Designing an antibody Fv against a bacterial helix-turn-helix domain

A surface rich in glutamate, glutamine and lysine poses a chemical problem: its flexible, polar side chains are already well served by water, and a binder must compensate for the water it displaces. The site considered here, on a bacterial helix-turn-helix domain protein, is such a surface, spread over helices, a connecting loop and the C-terminal tail.

The target sequence is: MAKAPENFAETVKEVRQQLGLSQEELAHELGVSFSTINRWENSKTVPFKLARRQFEAFCERMKKQGKLA

The starting antibody Fv is: VH: QVQLVQSGAEVKETGESLNISCKVSGNFSTRGNISWVRQMPGNGLEWMGRIALSNGGTNYRPSFQGHVTISADKSTSTAYLQWRSLKASDTAMYYCARSEYGDDNPPGRRNGLDIWGQGTMVTVSS VL: EIVMTQSPLTLPVTPGAPASISCRSSQSLVASNGKSKLDWYLQKPGQSPQLLIYLASNRASGVPDRFSGSGSGTDFTLKISRVEAEDVGVYYCMQTYSFFDFGQGTRLEIK

Backbone model:
């Protein structure tokens, strides 16, 4: 398991904004609901399960593709 | 009003190290990337890489990976372009440029390099 | 790496005439949200580059409305409806889809 970011909500928002995506568009990319993305960005609570790993894998793909810094 | 102010011109010899800087002045924003762009004498623009100011994440054009290091100091709002060992082919004008990414609403994020530094001329002699 | 090809490489224009610059990418620049990640820049003689157009068709702040961008996918065009002396310089397209790549530039000259 990769290290948990200290502020997951802020990380999700940062990644989405770098990619130029709405919350709904990011939800589509990750295969989750809009309400899930909205809850992630507006909550200090961070899931420590498959959803976090899925998000991290997405971020690594975007970095390799030069879409995310 | 945001400005990018770069360090002054450099005259160096091959094999020397170099660190040039790009200071963001005015209202600082963590919602931006600083890119470095090279322009060799008589040639066009070449994007080298960028750094996200919020988290220090970097992307490099593959041809520059390992040759230069891009870094930033968040406390001074300054980005850096560094060489461990300069080559004569590093002689060029180097620009820094900012791209700002959007806020939560509306989703119209800017991807453009909308603010540019004045350039730093680097001359490397053998 | 996405190859960006501009044409023409040199564009002599009579003052007041329209100008058109083409930019073609080696692959689609359409992001998942449908936007084409293509910018246009102008570098006037002795100056830093300046942003003209972002996301294919949006004028940057302060850019006169005689400049317009169009196109999607792989084929893009920058148009200047009436060229003025201050428009002299080198025009670059740049893709922002994956890393960034500039075109080779189009030098606009007054004849």
């Amino acid at each position: 398991m990769a290290k948990a970011p200290e502020n997951f909500a802020e990380t999700v928002k940062e990644v989405r904004q770098q990619l130029g995506l709405s919350q709904e568009e990011l939800a589509h990319e990750l295969g989750v609901s809009f309400s899930t993305i909205n809850r992630w960005e507006n909550s200090k609570t961070v899931p420590f399960k498959l959803a976090r790993r899925q998000f991290e894998a997405f971020c690594e793909r975007m970095k390799k593709q030069g879409k995310l810094a | 009003q945001v400005q990018l102010v770069q360090s002054g011109a450099e005259v160096k010899e091959t094999g020397e190290s170099l660190n040039i800087s790009c200071k963001v002045s005015g209202n600082f924003s963590t919602r931006g990337n600083i890119s470095w762009v090279r322009q060799m004498p008589g040639n066009g623009l070449e994007w080298m890489g960028r750094i996200a100011l919020s988290n220090g994440g970097t992307n490099y054009r593959p041809s520059f990976q390992g040759h230069v290091t891009i870094s930033a100091d968040k406390s001074t709002s300054t980005a850096y372009l560094q060489w461990r060992s300069l080559k004569a082919s590093d002689t060029a004008m180097y620009y820094c440029a900012r791209s700002e990414y959007g806020d939560d609403n509306p989703p119209g994020r800017r991807n453009g390099l909308d603010i540019w530094g004045q350039g730093t001329m680097v001359t490397v002699s053998s | 790496e996405i190859v960006m090809t501009q044409s023409p490489l040199t564009l002599p224009v009579t003052p007041g005439a329209p100008a058109s610059i083409s930019c073609r990418s080696s692959q689609s620049l359409v992001a998942s949200n449908g936007k084409s990640k293509l910018d246009w820049y102008l570098q006037k003689p002795g100056q830093s580059p300046q942003l003209l157009i972002y996301l294919a068709s949006n004028r940057a702040s302060g850019v006169p409305d005689r400049f317009s961008g169009s196109g999607s996918g792989t084929d893009f065009t920058l148009k200047i409806s009436r060229v003025e002396a201050e428009d002299v310089g080198v025009y670059y397209c740049m893709q922002t889809y994956s890393f960034f790549d500039f075109g080779q530039g189009t030098r606009l000259e007054i004849k």

Numbering runs sequentially along each chain and follows no antibody scheme. All structures and outcomes here are computed predictions, untested by experiment.

At the start, heavy-chain S54 and Y101 hydrogen-bond to target E14. Heavy-chain R50 and N59 join CDR-L3 in holding the target's C-terminal end, while CDR-L1 reaches target G20, E25 and E29. Each round mutates the baseline, the best design so far, and its mutations carry forward only if it ranks higher.

Round 1 tries heavy-chain D104S + light-chain S32T, and the ranking is essentially unchanged. In CDR-L1, threonine preserves serine's hydrogen bond to target E29 and adds some packing. In CDR-H3, serine gives up aspartate's faint contact with target R16 and Q17. Contacts with target G20 also disappear, so small gains and losses may cancel.

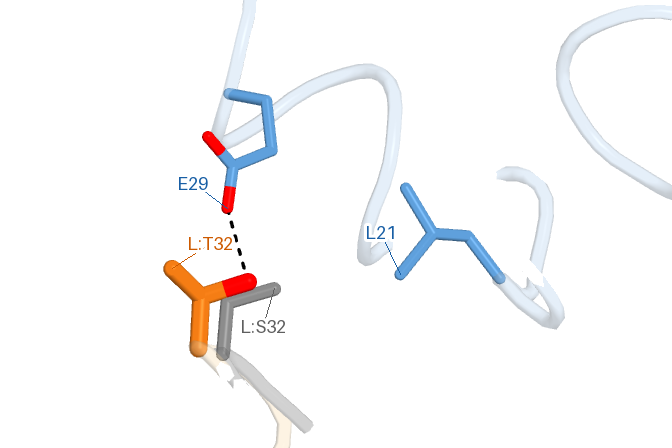
Light-chain S32T beside target L21 and E29, with the old side chain gray, the new one orange and target residues blue. Dashes in these pictures mark polar contacts in a single prediction; the discussion ignores those that don't recur across predictions.

Round 2 introduces heavy-chain N55L+D103G, and predicted affinity increases. In CDR-H2, asparagine only grazes the target, whereas leucine rests against target T11 and E14. Even polar residues have carbon atoms to cover, which may explain the gain. The CDR-H3 glycine stays marginally in touch with target Q17 but could help through flexibility, so neither mutation earns sole credit. Both enter the baseline.

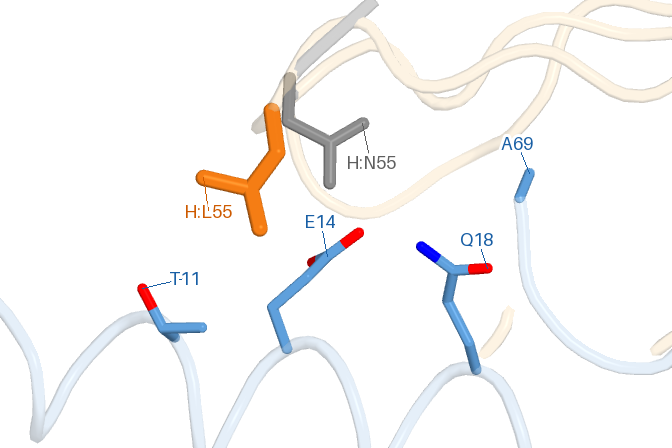
Heavy-chain N55L with target T11, E14, Q18 and A69.

Round 3, heavy-chain Y101F+G103M, ranks about level with the baseline. Phenylalanine loses the hydrogen bond to target E14 but keeps the ring against E14, Q17 and Q18, while methionine, like glycine, only brushes target Q17. At heavy-chain 101 in CDR-H3, the ring seems to matter more than the hydroxyl.

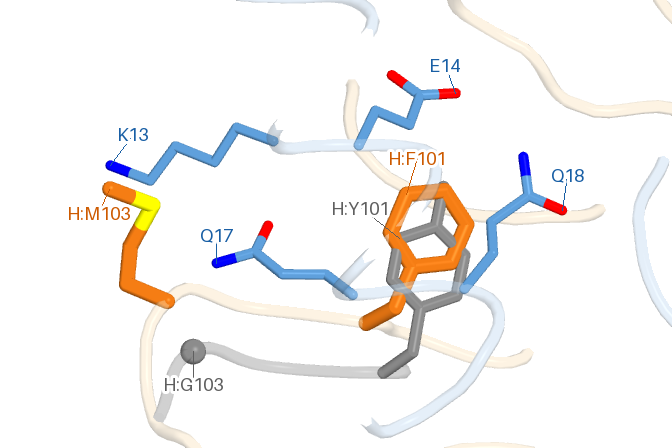
Heavy-chain Y101F+G103M with target K13, E14, Q17 and Q18.

In round 4, light-chain S98G+F99W is predicted to bind worse. Glycine removes the hydroxyl that bonds to the backbone of target Q65. Tryptophan still touches target G66, but loses phenylalanine's backbone hydrogen bond to it and the packing against target Q65. Light-chain Y97 also loses its bond to target K67, suggesting that the pair shifts CDR-L3.

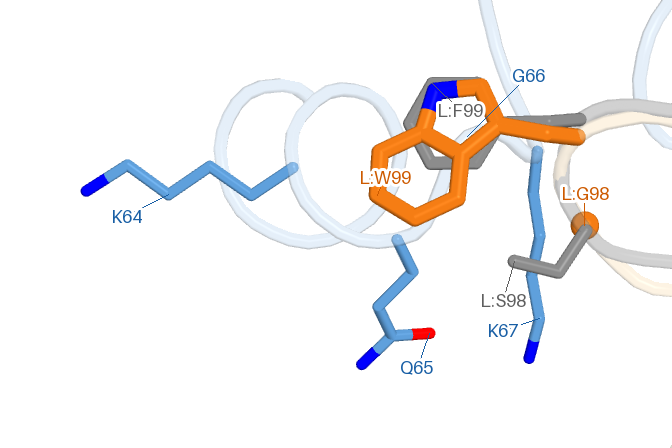
Light-chain S98G+F99W with target K64, Q65, G66 and K67.

Round 5 makes heavy-chain A52S+G57I, and the design ranks far lower. Both original CDR-H2 residues are small and lie at the edge of contact with target A69. The variant cannot be placed reliably on the target, so its contacts are unknown. Crowding or a distorted loop is plausible.

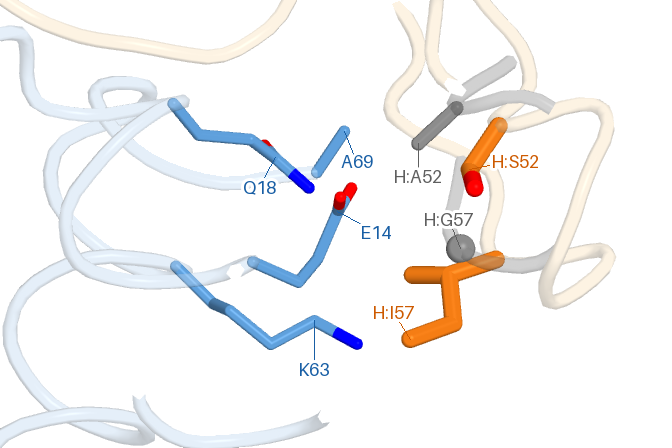
Heavy-chain A52S+G57I, with the variant laid onto the earlier design's pose, near target E14, Q18, K63 and A69.

With heavy-chain N33I+G108I in round 6, predicted affinity increases. Isoleucine in CDR-H1 leans on target Q18, where asparagine has no lasting contact. The CDR-H3 isoleucine only skims target Q17 and G20, yet its neighbours engage: heavy-chain D104 gains a backbone hydrogen bond to target R16, and heavy-chain N105 reaches target S22 and Q23. Direct packing and a reshaped loop may both contribute, and both mutations carry forward.

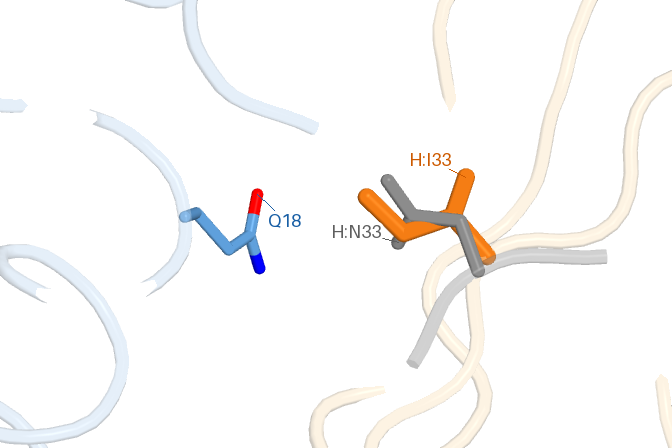
Heavy-chain N33I beside target Q18.

Round 7 tests heavy-chain Y101K+N105S, which ranks lower. Lysine forms a salt bridge with target E14 but gives up the ring's coverage of E14 and Q18. Serine lets go of target S22 and Q23. Heavy-chain R31 loses its own salt bridge to target E14, and CDR-H3 backbone bonds to target R16 and Q17 vanish. The new charge pair apparently cannot repay these losses.

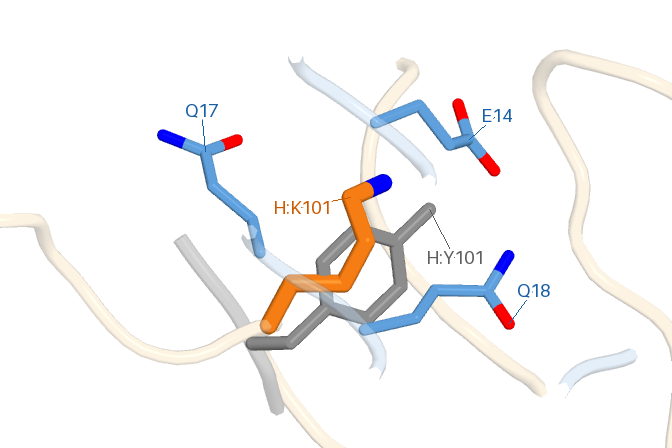
Heavy-chain Y101K with target E14, Q17 and Q18.

Round 8 brings heavy-chain S99T+D104N, and the design is predicted to bind better. At the base of CDR-H3, neither serine nor threonine holds the target. Asparagine keeps the backbone hydrogen bond to target R16 while dropping aspartate's salt bridge with target K13. These contacts do not explain the gain. The pair joins the baseline.

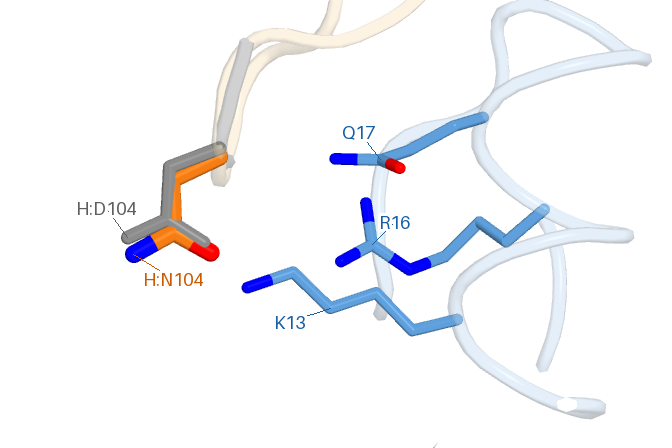
Heavy-chain D104N with target K13, R16 and Q17.

Round 9, light-chain K35Y alone, ranks higher and is kept. Neither side chain at this CDR-L1 position consistently touches the target, and heavy-chain N105 actually loses contact with target Q23. The mutation is responsible, but the contacts do not show why; an indirect effect on loop shape is one possibility.

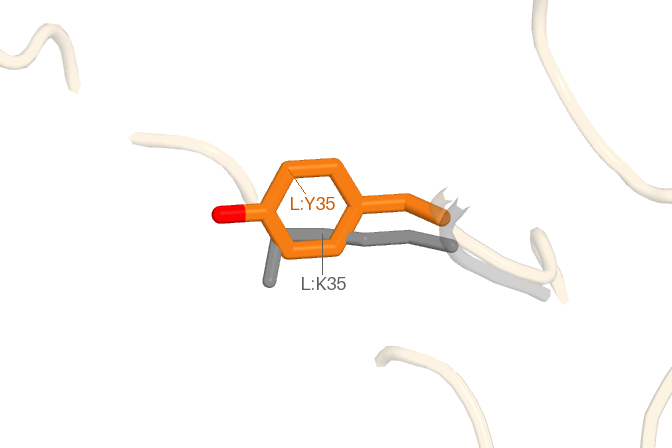
Light-chain K35Y, with no target residue close enough to draw.

In round 10, heavy-chain N104E+P107M sharply decreases predicted affinity. In the baseline, asparagine hydrogen-bonds to target R16 through both backbone and side chain, and proline lies against the target loop at G20, L21 and S22. Neither replacement stays in contact, and heavy-chain G103 loses its backbone bond to target Q17. Losing proline's rigidity may unsettle CDR-H3, though the glutamate could also be responsible.

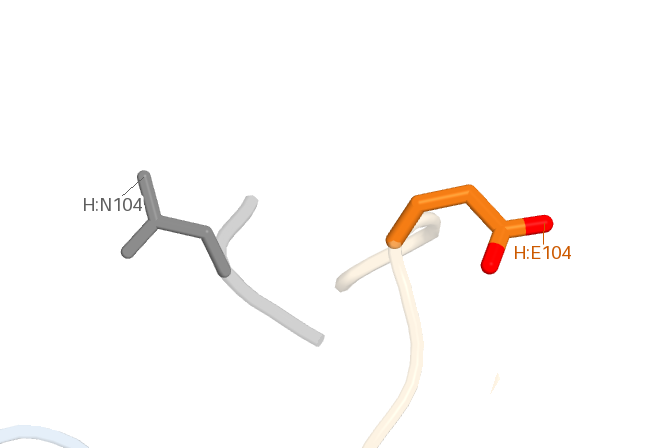
Heavy-chain N104E, with the old binder laid onto the new pose and no target residue close enough to draw.

Round 11 tries light-chain N33F+F99I, and predicted affinity holds roughly steady. In CDR-L1, phenylalanine retains contact with target E25 and adds L21. In CDR-L3, isoleucine loses target Q65, as does the hydrogen bond from light-chain S98, but the backbone pairing with target G66 survives. Set beside round 4, this suggests that the pairing matters more than an aromatic ring at light-chain 99.

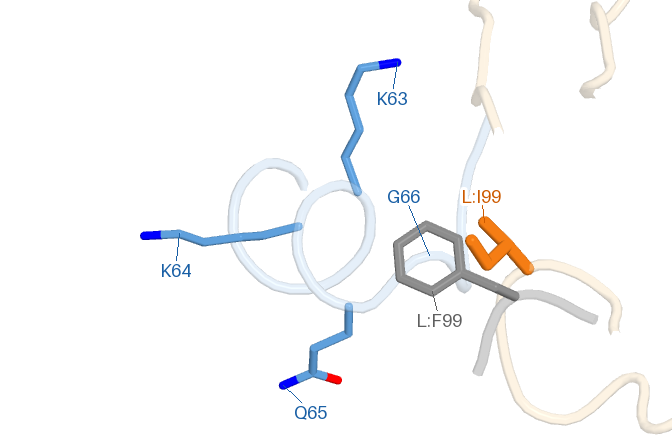
Light-chain F99I with target K63, K64, Q65 and G66.

Round 12 combines heavy-chain A52Y + light-chain S32R and is predicted to bind far worse. Tyrosine presses against target Q18 and A69, which alanine scarcely reaches, and arginine replaces a hydrogen bond to target E29 with a salt bridge. Light-chain F99 loses target Q65, but the contacts otherwise look favorable and do not explain the drop. As in round 5, enlarging heavy-chain 52 may strain the fit, although neither round isolates it.

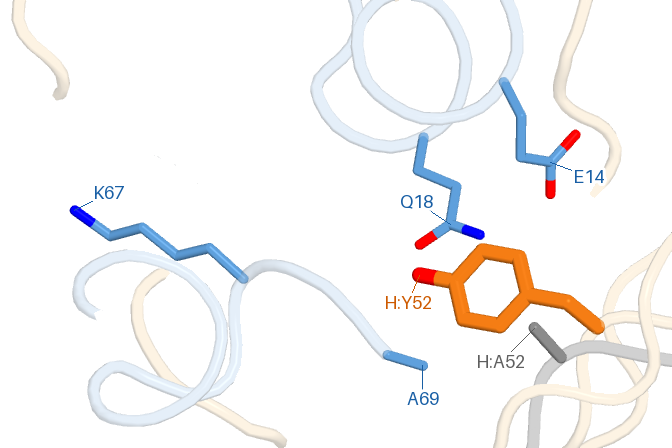
Heavy-chain A52Y with target E14, Q18, K67 and A69.

Heavy-chain L55H, in round 13, leaves the ranking about the same. Histidine trades leucine's packing against target E14 for hydrogen bonds to E14 and the backbone of target A69, while heavy-chain R50 stops resting on that alanine. Polar and nonpolar contacts seem comparably useful here, and leucine stays.

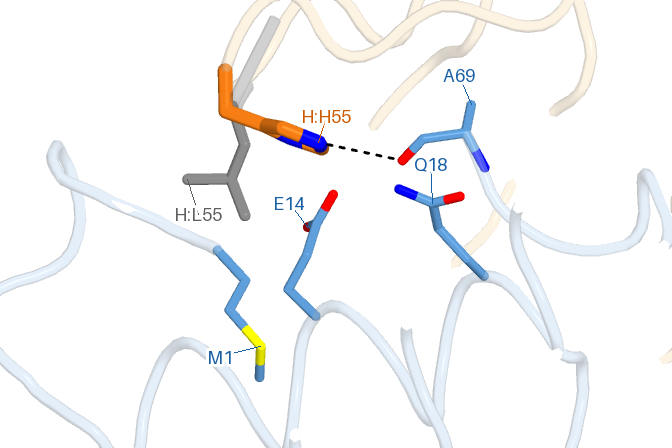
Heavy-chain L55H with target M1, E14, Q18 and A69.

Round 14 makes heavy-chain G102Y, and the design ranks much lower. Tyrosine, like glycine, only grazes target Q17. The losses are elsewhere: heavy-chain R31 gives up its salt bridge to target E14, and heavy-chain N104 its hydrogen bonds to target R16. Glycine probably permits a bend or close fit in CDR-H3 that a bulky residue cannot.

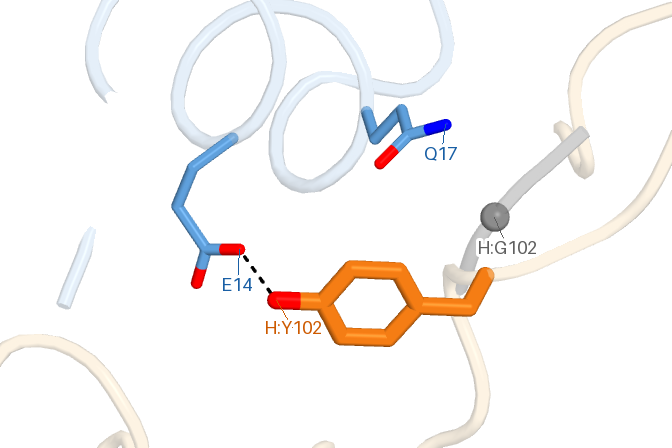
Heavy-chain G102Y beside target E14 and Q17.

With heavy-chain R109D in round 15, predicted affinity decreases greatly. By now this CDR-H3 arginine hydrogen-bonds to the backbone of target G20 and forms a salt bridge with target E25. Aspartate does neither, and heavy-chain N104 and P107 also lose contacts. A short, negative side chain is likely a poor partner for a backbone carbonyl and a glutamate.

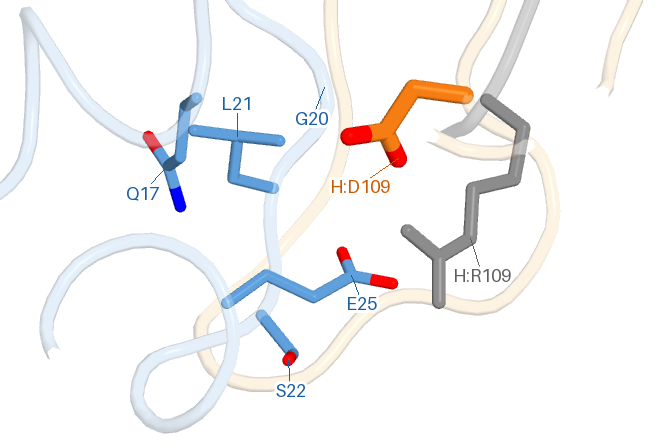
Heavy-chain R109D with target Q17, G20, L21, S22 and E25.

Round 16 tests heavy-chain L55K+R109P, which is predicted to bind much worse. Lysine abandons leucine's contact with target E14 and merely brushes T11, despite a charge that might seem to suit glutamate. Proline replaces none of arginine's interactions. Together with round 15, this suggests that losing arginine is costly even without adding a negative charge, though lysine may share the blame.

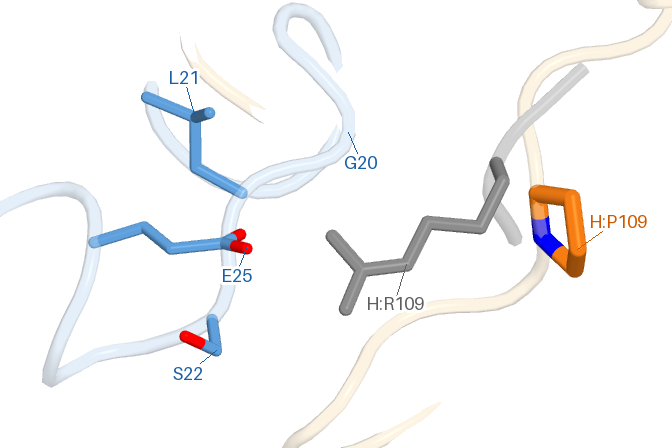
Heavy-chain R109P with target G20, L21, S22 and E25.

Round 17, heavy-chain P107W+I108Q, ranks far lower. Tryptophan fails to take over proline's seat on target G20, L21 and S22, and glutamine loses isoleucine's slight touch on target G20. Other heavy-chain bonds to target E14, R16 and Q17 also go, and new ones to the backbone of target Q18 and G20 evidently do not compensate. As in round 10, CDR-H3 seems to rearrange.

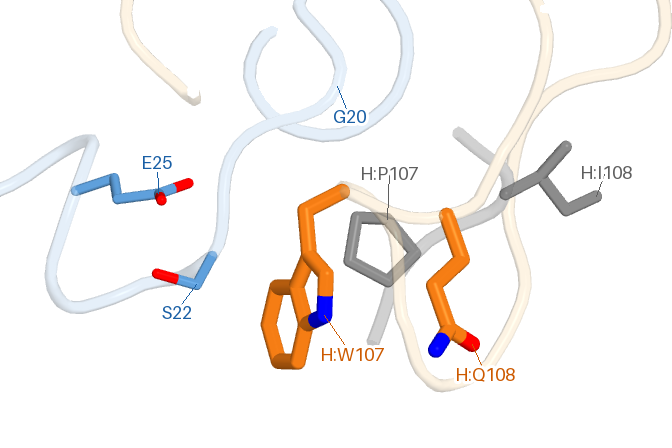
Heavy-chain P107W+I108Q, with the old binder laid onto the new pose, near target G20, S22 and E25.

The best design overall is the baseline from round 9, carrying heavy-chain N33I+N55L+S99T+D103G+D104N+G108I and light-chain K35Y. It ranks far higher than the start, and its interface is predicted with confidence.

Its sequence is: VH: QVQLVQSGAEVKETGESLNISCKVSGNFSTRGIISWVRQMPGNGLEWMGRIALSLGGTNYRPSFQGHVTISADKSTSTAYLQWRSLKASDTAMYYCARTEYGGNNPPIRRNGLDIWGQGTMVTVSS VL: EIVMTQSPLTLPVTPGAPASISCRSSQSLVASNGYSKLDWYLQKPGQSPQLLIYLASNRASGVPDRFSGSGSGTDFTLKISRVEAEDVGVYYCMQTYSFFDFGQGTRLEIK

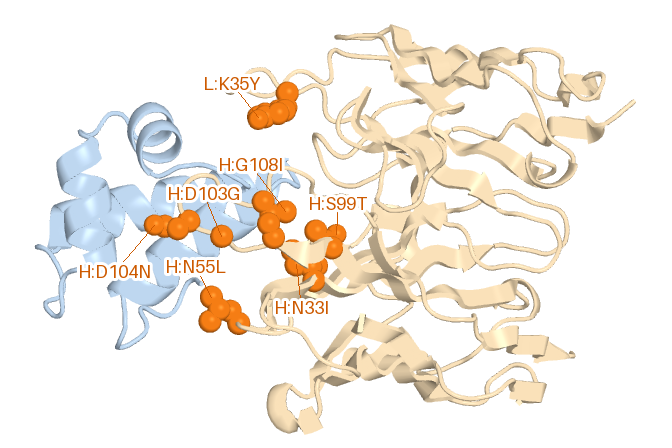
The whole final complex, with the target pale blue, the binder pale orange and side chains that differ from the start as orange spheres.

Against this target, the predictions favor covering the helix face at E14, Q17 and Q18 with an aromatic ring at heavy-chain 101, isoleucine at 33, and leucine or histidine at 55, while heavy-chain R31 and S54 supply polar partners for the glutamate. They favor asparagine at heavy-chain 104 for target R16, proline at heavy-chain 107 against the target's G20 to S22 loop and, most directly shown, arginine at heavy-chain 109 for target G20 and E25. The target's tail is held largely through its backbone, by heavy-chain R50 and N59 and by light-chain 99, where phenylalanine or isoleucine preserves the pairing. Tyrosine is preferred to lysine at light-chain 35 despite making no lasting contact.

The predictions disfavor bulk at heavy-chain G102 and the loss of heavy-chain R109. Paired mutations also caution against enlarging heavy-chain A52 or G57, replacing heavy-chain P107, placing lysine at heavy-chain 101, or combining glycine and tryptophan at light-chain 98 and 99. An extra salt bridge does not guarantee a higher rank: the favored designs combine close packing and backbone hydrogen bonds with the small or rigid residues that appear to keep the loops in place.